Q: An aspartate sits on a loop of the target, the Tox-REase-5 domain-containing protein from Sphingomonas, where two loops of a nanobody meet it.

The target, possibly one domain of the protein, is: MPPWKQYNDTAPGAQPGYALALTLTLPDGSQQEVRFDGIEGDYVIDRKWSIVDSACGREQAFRQSAVLEQQRLFATWEVPSQQQKTRAVHFLKKLGIRNIKVRMVAP

The starting nanobody is: QVQLQESGGGLVQAGGSLRLSCKASGIILDLFSTTWYRQAPGKERELVALIIGVNNTFTVDSVKGRFTISRDNVQNTVYLEMNNLKPEDTAVYYCNAKKAREGLNYWGQGTQVTVSS

Structure prediction before any mutation:
């Protein structure tokens, strides 16, 4: 079992084998599912083993932020170390994303 | 004063149906995430279904296809429609409304569902 999968599967409210999915409606009326690892109260949880500033990572973050706005929700990214927390905070701030917070949760 | 009032529980034969209601006063459920939990004797409380955000509902696998959660914003009520009930569904069912950003967390008193074989 990869360490990121074990970490993600232990997120609060995780449903092993099922991702929590929120529906994003695009401007053309089409719909996409945006997946999260869990839920705690009215926060959705996504666990990030590592933060990499890549085109794919930026697109995922923007899709998450967009669906959270449509759903009137907030998310928490849980990361395994202080180093990854610092990287995640900088990454989200650079992208202007304000509806995703970061918390360190050691594996 | 905030109150969540569950109703609709009772005794039913296996294969039967019940609809649980969670009516709120003092808060507007549309602004909260609402979850049905259940607790059978000697077991931990477990999530059954939730409704969150504008249109998102989730149910656990053990009740998928049999239970449906919904919200009526006019009546300020969340429902759990329970069909094809089984003896293992016997439990006290609890309604929980949570708005974690504001530190708000409300529970109802629970309603007993008993499914006889």
């Amino acid at each position: 079992m990869p360490p990121w999968k074990q970490y993600n599967d232990t997120a609060p409210g995780a449903q092993p084998g099922y991702a929590l999915a929120l529906t994003l409606t695009l401007p053309d009326g089409s719909q996409q599912e945006v997946r999260f690892d869990g839920i705690e109260g009215d926060y959705v949880i996504d666990r990030k083993w590592s933060i990499v500033d890549s085109a794919c990572g930026r697109e995922q973050a923007f899709r998450q932020s967009a669906v959270l706005e449509q759903q009137r929700l907030f998310a928490t990214w849980e990361v395994p170390s202080q180093q990854q927390k610092t990287r995640a905070v900088h990454f989200l701030k650079k992208l202007g994303i304000r509806n995703i917070k970061v918390r360190m949760v050691a594996p | 004063q905030v109150q969540l009032q569950e109703s609709g529980g009772g005794l039913v034969q296996a294969g039967g149906s019940l609809r649980l209601s969670c009516k709120a006063s003092g808060i507007i459920l549309d602004l909260f995430s609402t979850t049905w939990y259940r607790q059978a004797p000697g077991k931990e409380r477990e999530l059954v279904a939730l409704i969150i955000g504008v249109n998102n509902t989730f149910t656990v696998d053990s009740v998928k296809g049999r239970f449906t959660i919904s919200r009526d914003n006019v009546q300020n009520t969340v429902y759990l429609e329970m069909n094809n009930l089984k003896p293992e569904d016997t439990a006290v069912y609890y309604c929980n409304a949570k708005k974690a950003r504001e530190g708000l967390n409300y529970w109802g008193q629970g309603t007993q569902v008993t499914v006889s074989s």

How should I read the comparisons?

A: Every structure and effect on binding is a prediction, presumably a reasonable guess, and none is measured. Numbering is sequential along each chain, not an antibody scheme. Each candidate is made from the reference, the best design so far.

Q: In the binder's CDR3, Lys98 rests against target Gly41. Does Lys98Thr retain less affinity?

A: No, it is predicted to retain about the same, and the reference stays. Threonine also reaches Gly41, which seems enough here.

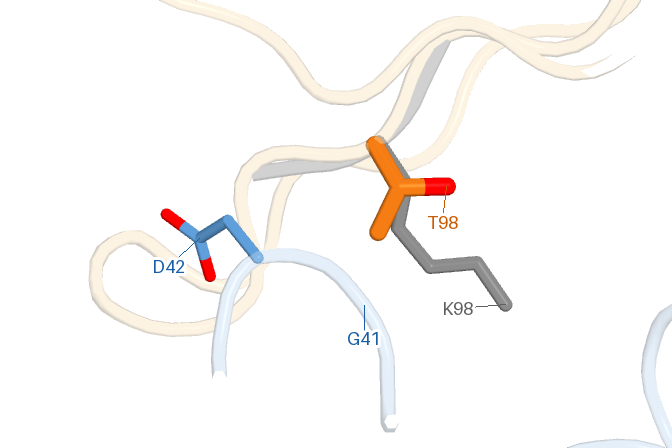
Lys98Thr near target Gly41 and Asp42, with the old binder laid onto the new pose, the old side chain gray, the new one orange and target residues blue. Here and below, any dashes link polar atoms that lie close in one sampled model; the text counts only contacts that most of the models share.

Q: Binder Ala100 touches target Tyr43, and its backbone hydrogen-bonds to target Asp42. Which way does affinity move with Ala100Gly?

A: Upward, in the prediction, so this becomes the reference. Glycine gives up Tyr43 but keeps the backbone bond. Binder Lys99 gains a salt bridge to Asp42, and binder Arg101 hydrogen-bonds to target Thr76, though it nears the target's like-charged Arg103. Glycine's flexibility probably lets its neighbours settle.

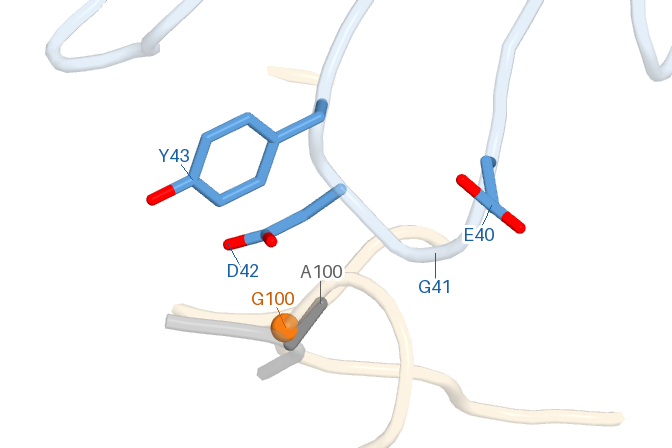
Ala100Gly beside target Asp42 and Tyr43.

Q: Asp30, in CDR1, forms a salt bridge with target Arg72. Is Asp30Leu a tighter or a looser binder?

A: Far looser, as modelled. Leucine finds no steady contact, and binder Phe58 and Arg101 lose target Gln15 and Thr76, respectively. Removing the charge pair probably unsettles the wider fit.

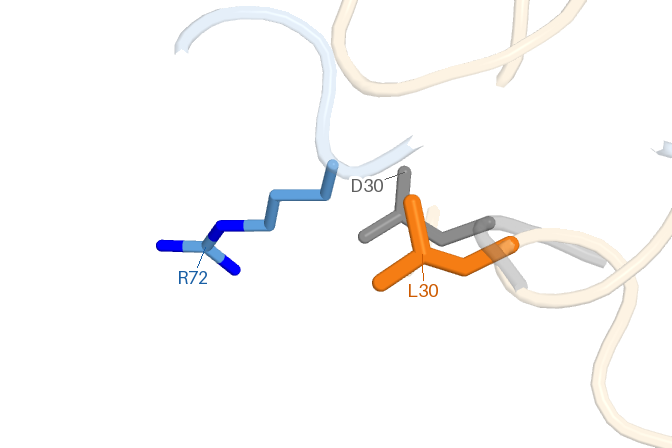
Asp30Leu with target Arg72.

Q: Val54, in CDR2, lies against target Gln71 and bonds to it through its backbone. Would Val54Gly be a stronger or a weaker candidate?

A: Much weaker, the prediction suggests, with no reliable placement on the target. Glycine may leave the loop too floppy, besides removing valine's packing.

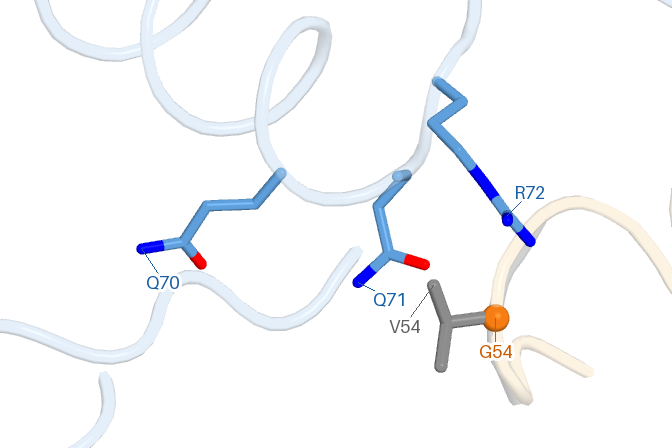
Val54Gly near target Gln70, Gln71 and Arg72.

Q: Binder Gly53 only grazes target Gln71 and Leu73. Would Gly53Glu be a gain or a loss?

A: A large predicted loss, and no trustworthy pose emerges. There may be no room for a long, charged side chain.

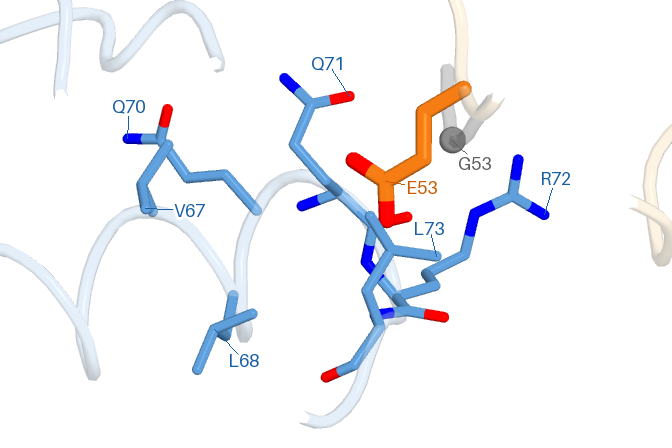
Gly53Glu laid onto the earlier design's pose, near target Gln71, Arg72 and Leu73.

Q: Binder Gly100 holds target Asp42 through its backbone. Would Gly100His hurt the grip?

A: Yes, binding is expected to weaken. Histidine keeps that bond and touches target Glu40, Gly41 and Tyr43, but binder Lys99 loses its salt bridge and Arg101 its bond to target Thr76. The bulk seems to displace its neighbours.

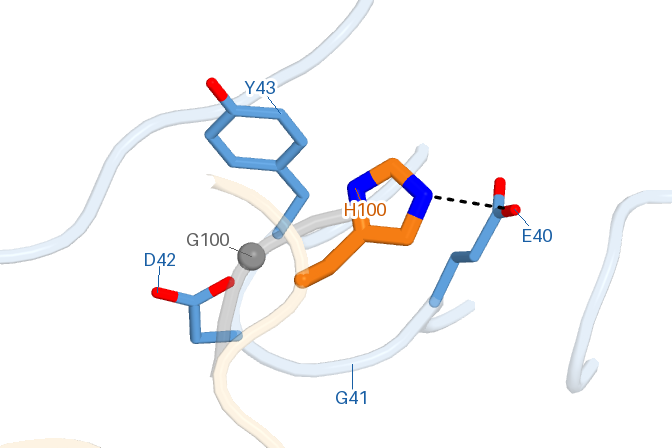
Gly100His among target Glu40, Gly41, Asp42 and Tyr43.

Q: Binder Lys99 pairs with target Asp42. Does Lys99His retain less affinity?

A: Yes, far less by prediction, with no dependable pose. Histidine, shorter and mostly neutral, probably cannot replace lysine's reach and charge.

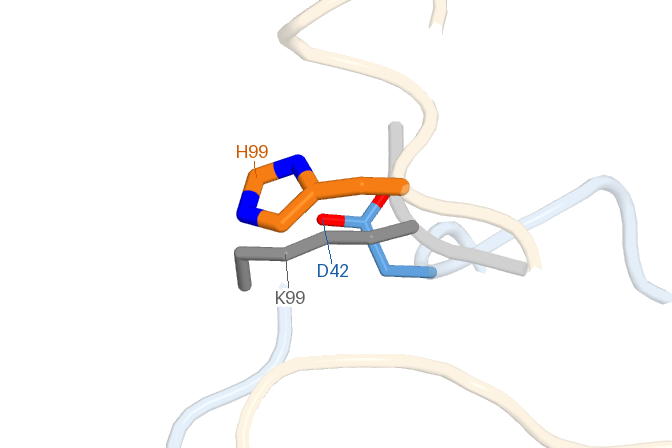
Lys99His with target Asp42.

Q: Binder Arg101 lies on target Glu40 and Tyr43 and bonds to Thr76, near Arg103. Where does Arg101Asn send affinity?

A: Sharply downward, as computed. Only the Tyr43 contact survives. Losing arginine's reach apparently outweighs any relief from charge repulsion.

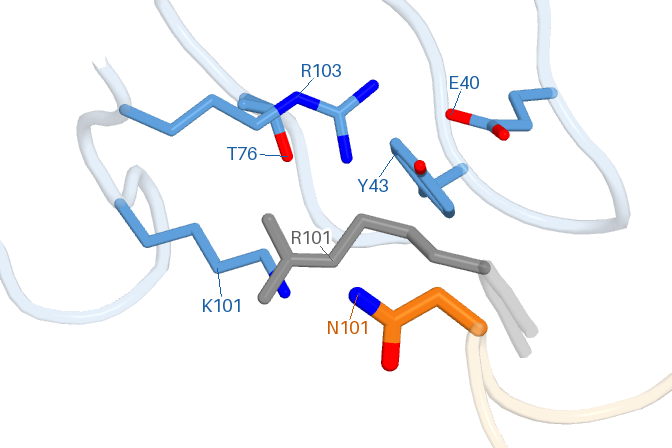
Arg101Asn with target Glu40, Tyr43, Thr76 and Arg103.

Q: Asn56, in CDR2, touches target Leu22 and hydrogen-bonds to Gln71 and the Thr23 backbone. Is Asn56Leu tighter or looser?

A: Much looser, in the model. Leucine meets target Leu20 and Leu22, but those hydrogen bonds vanish, the pose shifts and binder Lys99 loses its bridge. Greasy contact seems a poor replacement for polar anchoring.

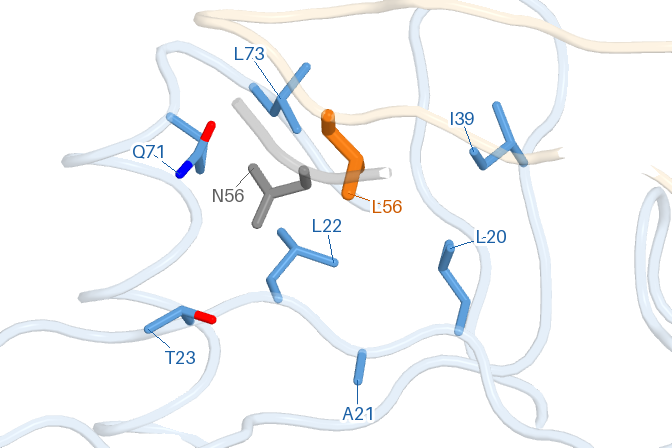
Asn56Leu near target Leu20, Leu22, Thr23 and Gln71.

Q: Binder Lys98 still touches target Gly41. With Gly100 in place, is Lys98Thr a stronger or a weaker candidate?

A: Far weaker, it is predicted. Threonine now only brushes target Gly41 and Asp42, and binder Lys99 loses its bridge. The same substitution is neutral beside Ala100, so the more flexible loop may depend on Lys98 for support.

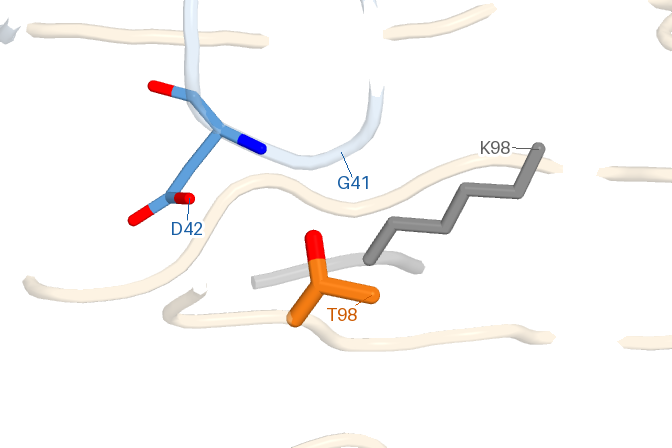
Lys98Thr beside target Gly41 and Asp42.

Q: Leu31, in CDR1, hardly reaches target Asp42. Is Leu31His a gain or a loss?

A: Neither, by prediction, and the reference stays. Histidine is just as peripheral. Binder Lys99 loses its salt bridge here too, so that loss alone cannot explain the setbacks elsewhere.

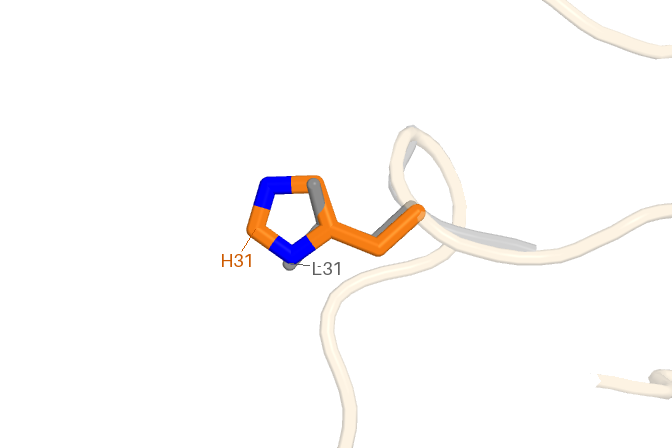
Leu31His, with no target residue close enough to draw.

Q: Would Lys99Asn, replacing the binder lysine that pairs with target Asp42, hurt the grip?

A: Yes, predicted binding weakens greatly, and no convincing pose appears. As with histidine, reach and charge go together; lysine may matter beyond its one bridge.

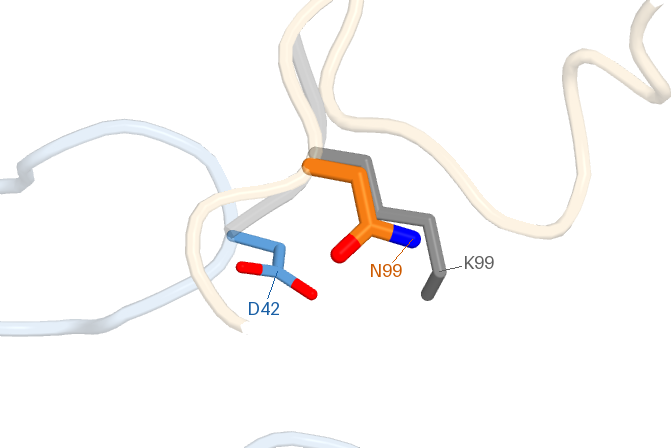
Lys99Asn with target Asp42.

Q: Back at binder Lys98, against target Gly41, does Lys98Leu retain less affinity?

A: Yes, it is computed to retain less. Leucine touches Gly41, but binder Ser33 loses its bond to that residue's backbone, Lys99 its bridge and Arg101 its bond to target Thr76. Again, Lys98 seems to position the surrounding residues.

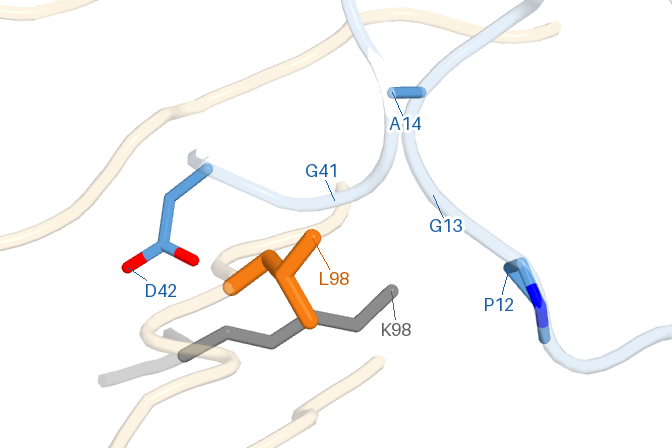
Lys98Leu near target Pro12, Gly41 and Asp42.

Q: Phe58, in CDR2, leans on target Gln15 and Tyr18. Which way does affinity move with Phe58Tyr?

A: Predicted affinity stays about level, so the reference holds. Tyrosine keeps Tyr18 and drops Gln15, while binder Arg101 comes to touch target Arg103. The added hydroxyl apparently finds no partner.

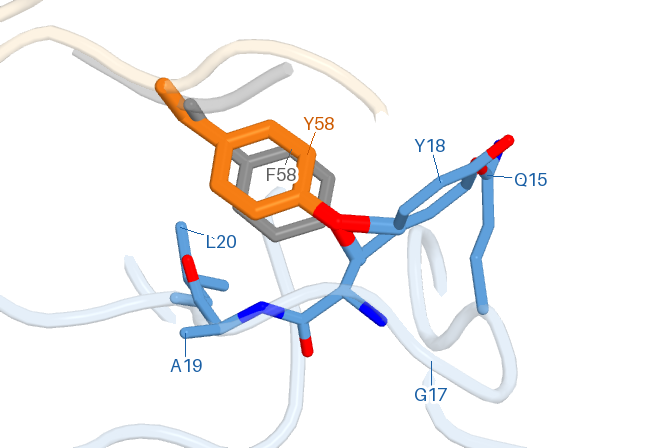
Phe58Tyr near target Gln15, Tyr18 and Leu20.

Q: Binder Gly100 offers target Asp42 only its backbone. Is Gly100Asn tighter or looser?

A: Far looser, as modelled. Asparagine keeps that bond, adds one to the target's Glu40 backbone and touches Tyr43. Yet binder Lys99 and Arg101 lose their bonds to target Asp42 and Thr76. As with alanine and histidine, a side chain here seems to hinder the neighbours.

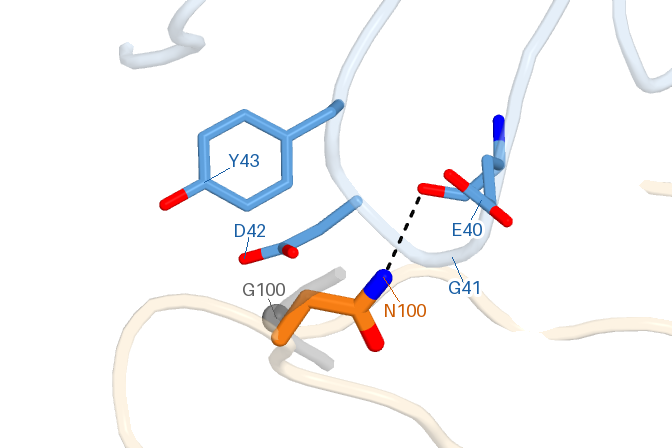
Gly100Asn among target Glu40, Asp42 and Tyr43.

Q: Returning to binder Phe58, on target Gln15 and Tyr18, would Phe58Asn be a stronger or a weaker candidate?

A: Stronger, the prediction says, and it becomes the reference. Asparagine touches target Tyr18 and Leu20 and hydrogen-bonds to the Ala21 backbone. Binder Leu47 gains target Gln15 and Tyr18. At target Gln71, binder Val54 adds a backbone-to-backbone bond while Asn56 loses its side-chain bond. A small amide probably suits this strand and lets the framework approach.

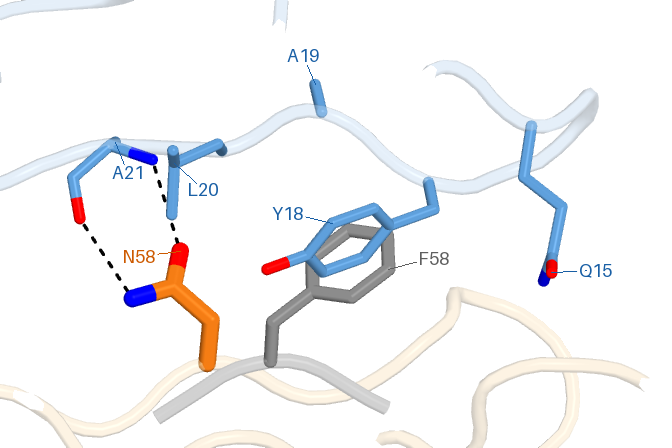
Phe58Asn near target Gln15, Tyr18, Leu20 and Ala21.

Q: Leu50, in CDR2, presses on target Ile39. Is Leu50Val a gain or a loss?

A: A predicted loss. Valine only skims target Tyr18 and Ile39, and is probably too short to fill the space.

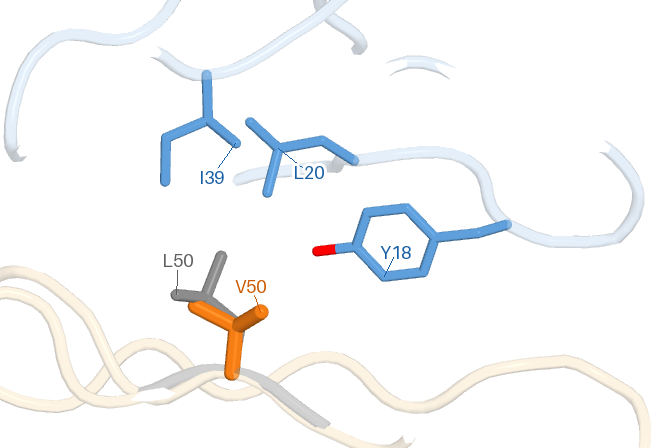
Leu50Val with target Tyr18, Leu20 and Ile39.

Q: Binder Asn56 now bonds to the target's Ala21 and Thr23 backbones, touches Leu22 and holds Gln71 through its own backbone. Would Asn56Lys hurt the grip?

A: Yes, severely in the prediction, with no credible pose. Lysine, like leucine, presumably cannot reproduce a compact amide that both donates and accepts hydrogen bonds.

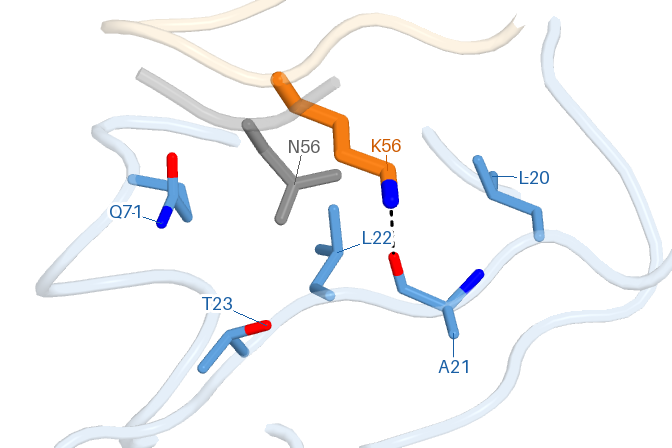
Asn56Lys near target Ala21, Leu22, Thr23 and Gln71.

Q: Which design comes out best?

A: The one carrying Ala100Gly and Phe58Asn. It is predicted to bind far better than the start, with moderate confidence in its interface.

Its sequence is: QVQLQESGGGLVQAGGSLRLSCKASGIILDLFSTTWYRQAPGKERELVALIIGVNNTNTVDSVKGRFTISRDNVQNTVYLEMNNLKPEDTAVYYCNAKKGREGLNYWGQGTQVTVSS

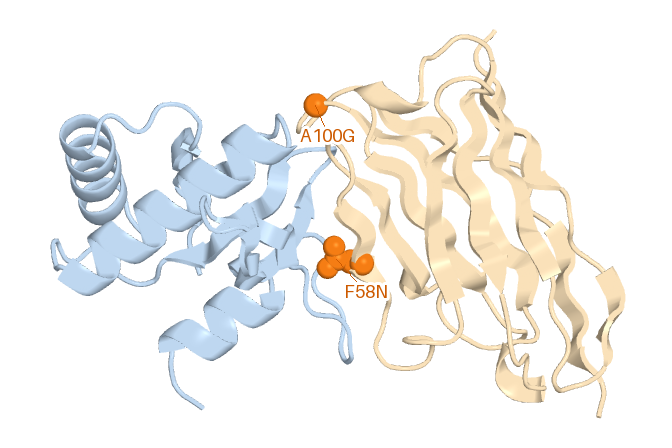
The final complex, target pale blue and binder pale orange, with Ala100Gly and Phe58Asn as orange spheres.

Q: What does this target want from a binder?

A: The predictions favor two main anchors. In CDR2, Asn56 and Asn58 supply small amides for the target's backbone at Ala21 and Thr23. Hydrophobic Leu50 and Ile52 cover target Ile39, while tiny Gly53 and branched Val54 fit beside target Gln71. In CDR3, they favor Gly100 amid long, positive Lys98, Lys99 and Arg101, facing the target's acidic stretch from Glu40 to Tyr43.

They also favor keeping binder Asp30, although its salt bridge is absent from the final interface. They disfavor a side chain at binder position 100, glutamate at 53, trimming 50 or 54, shortening the positive CDR3 residues and replacing Asn56. A new contact seems worth little if it disturbs those already there.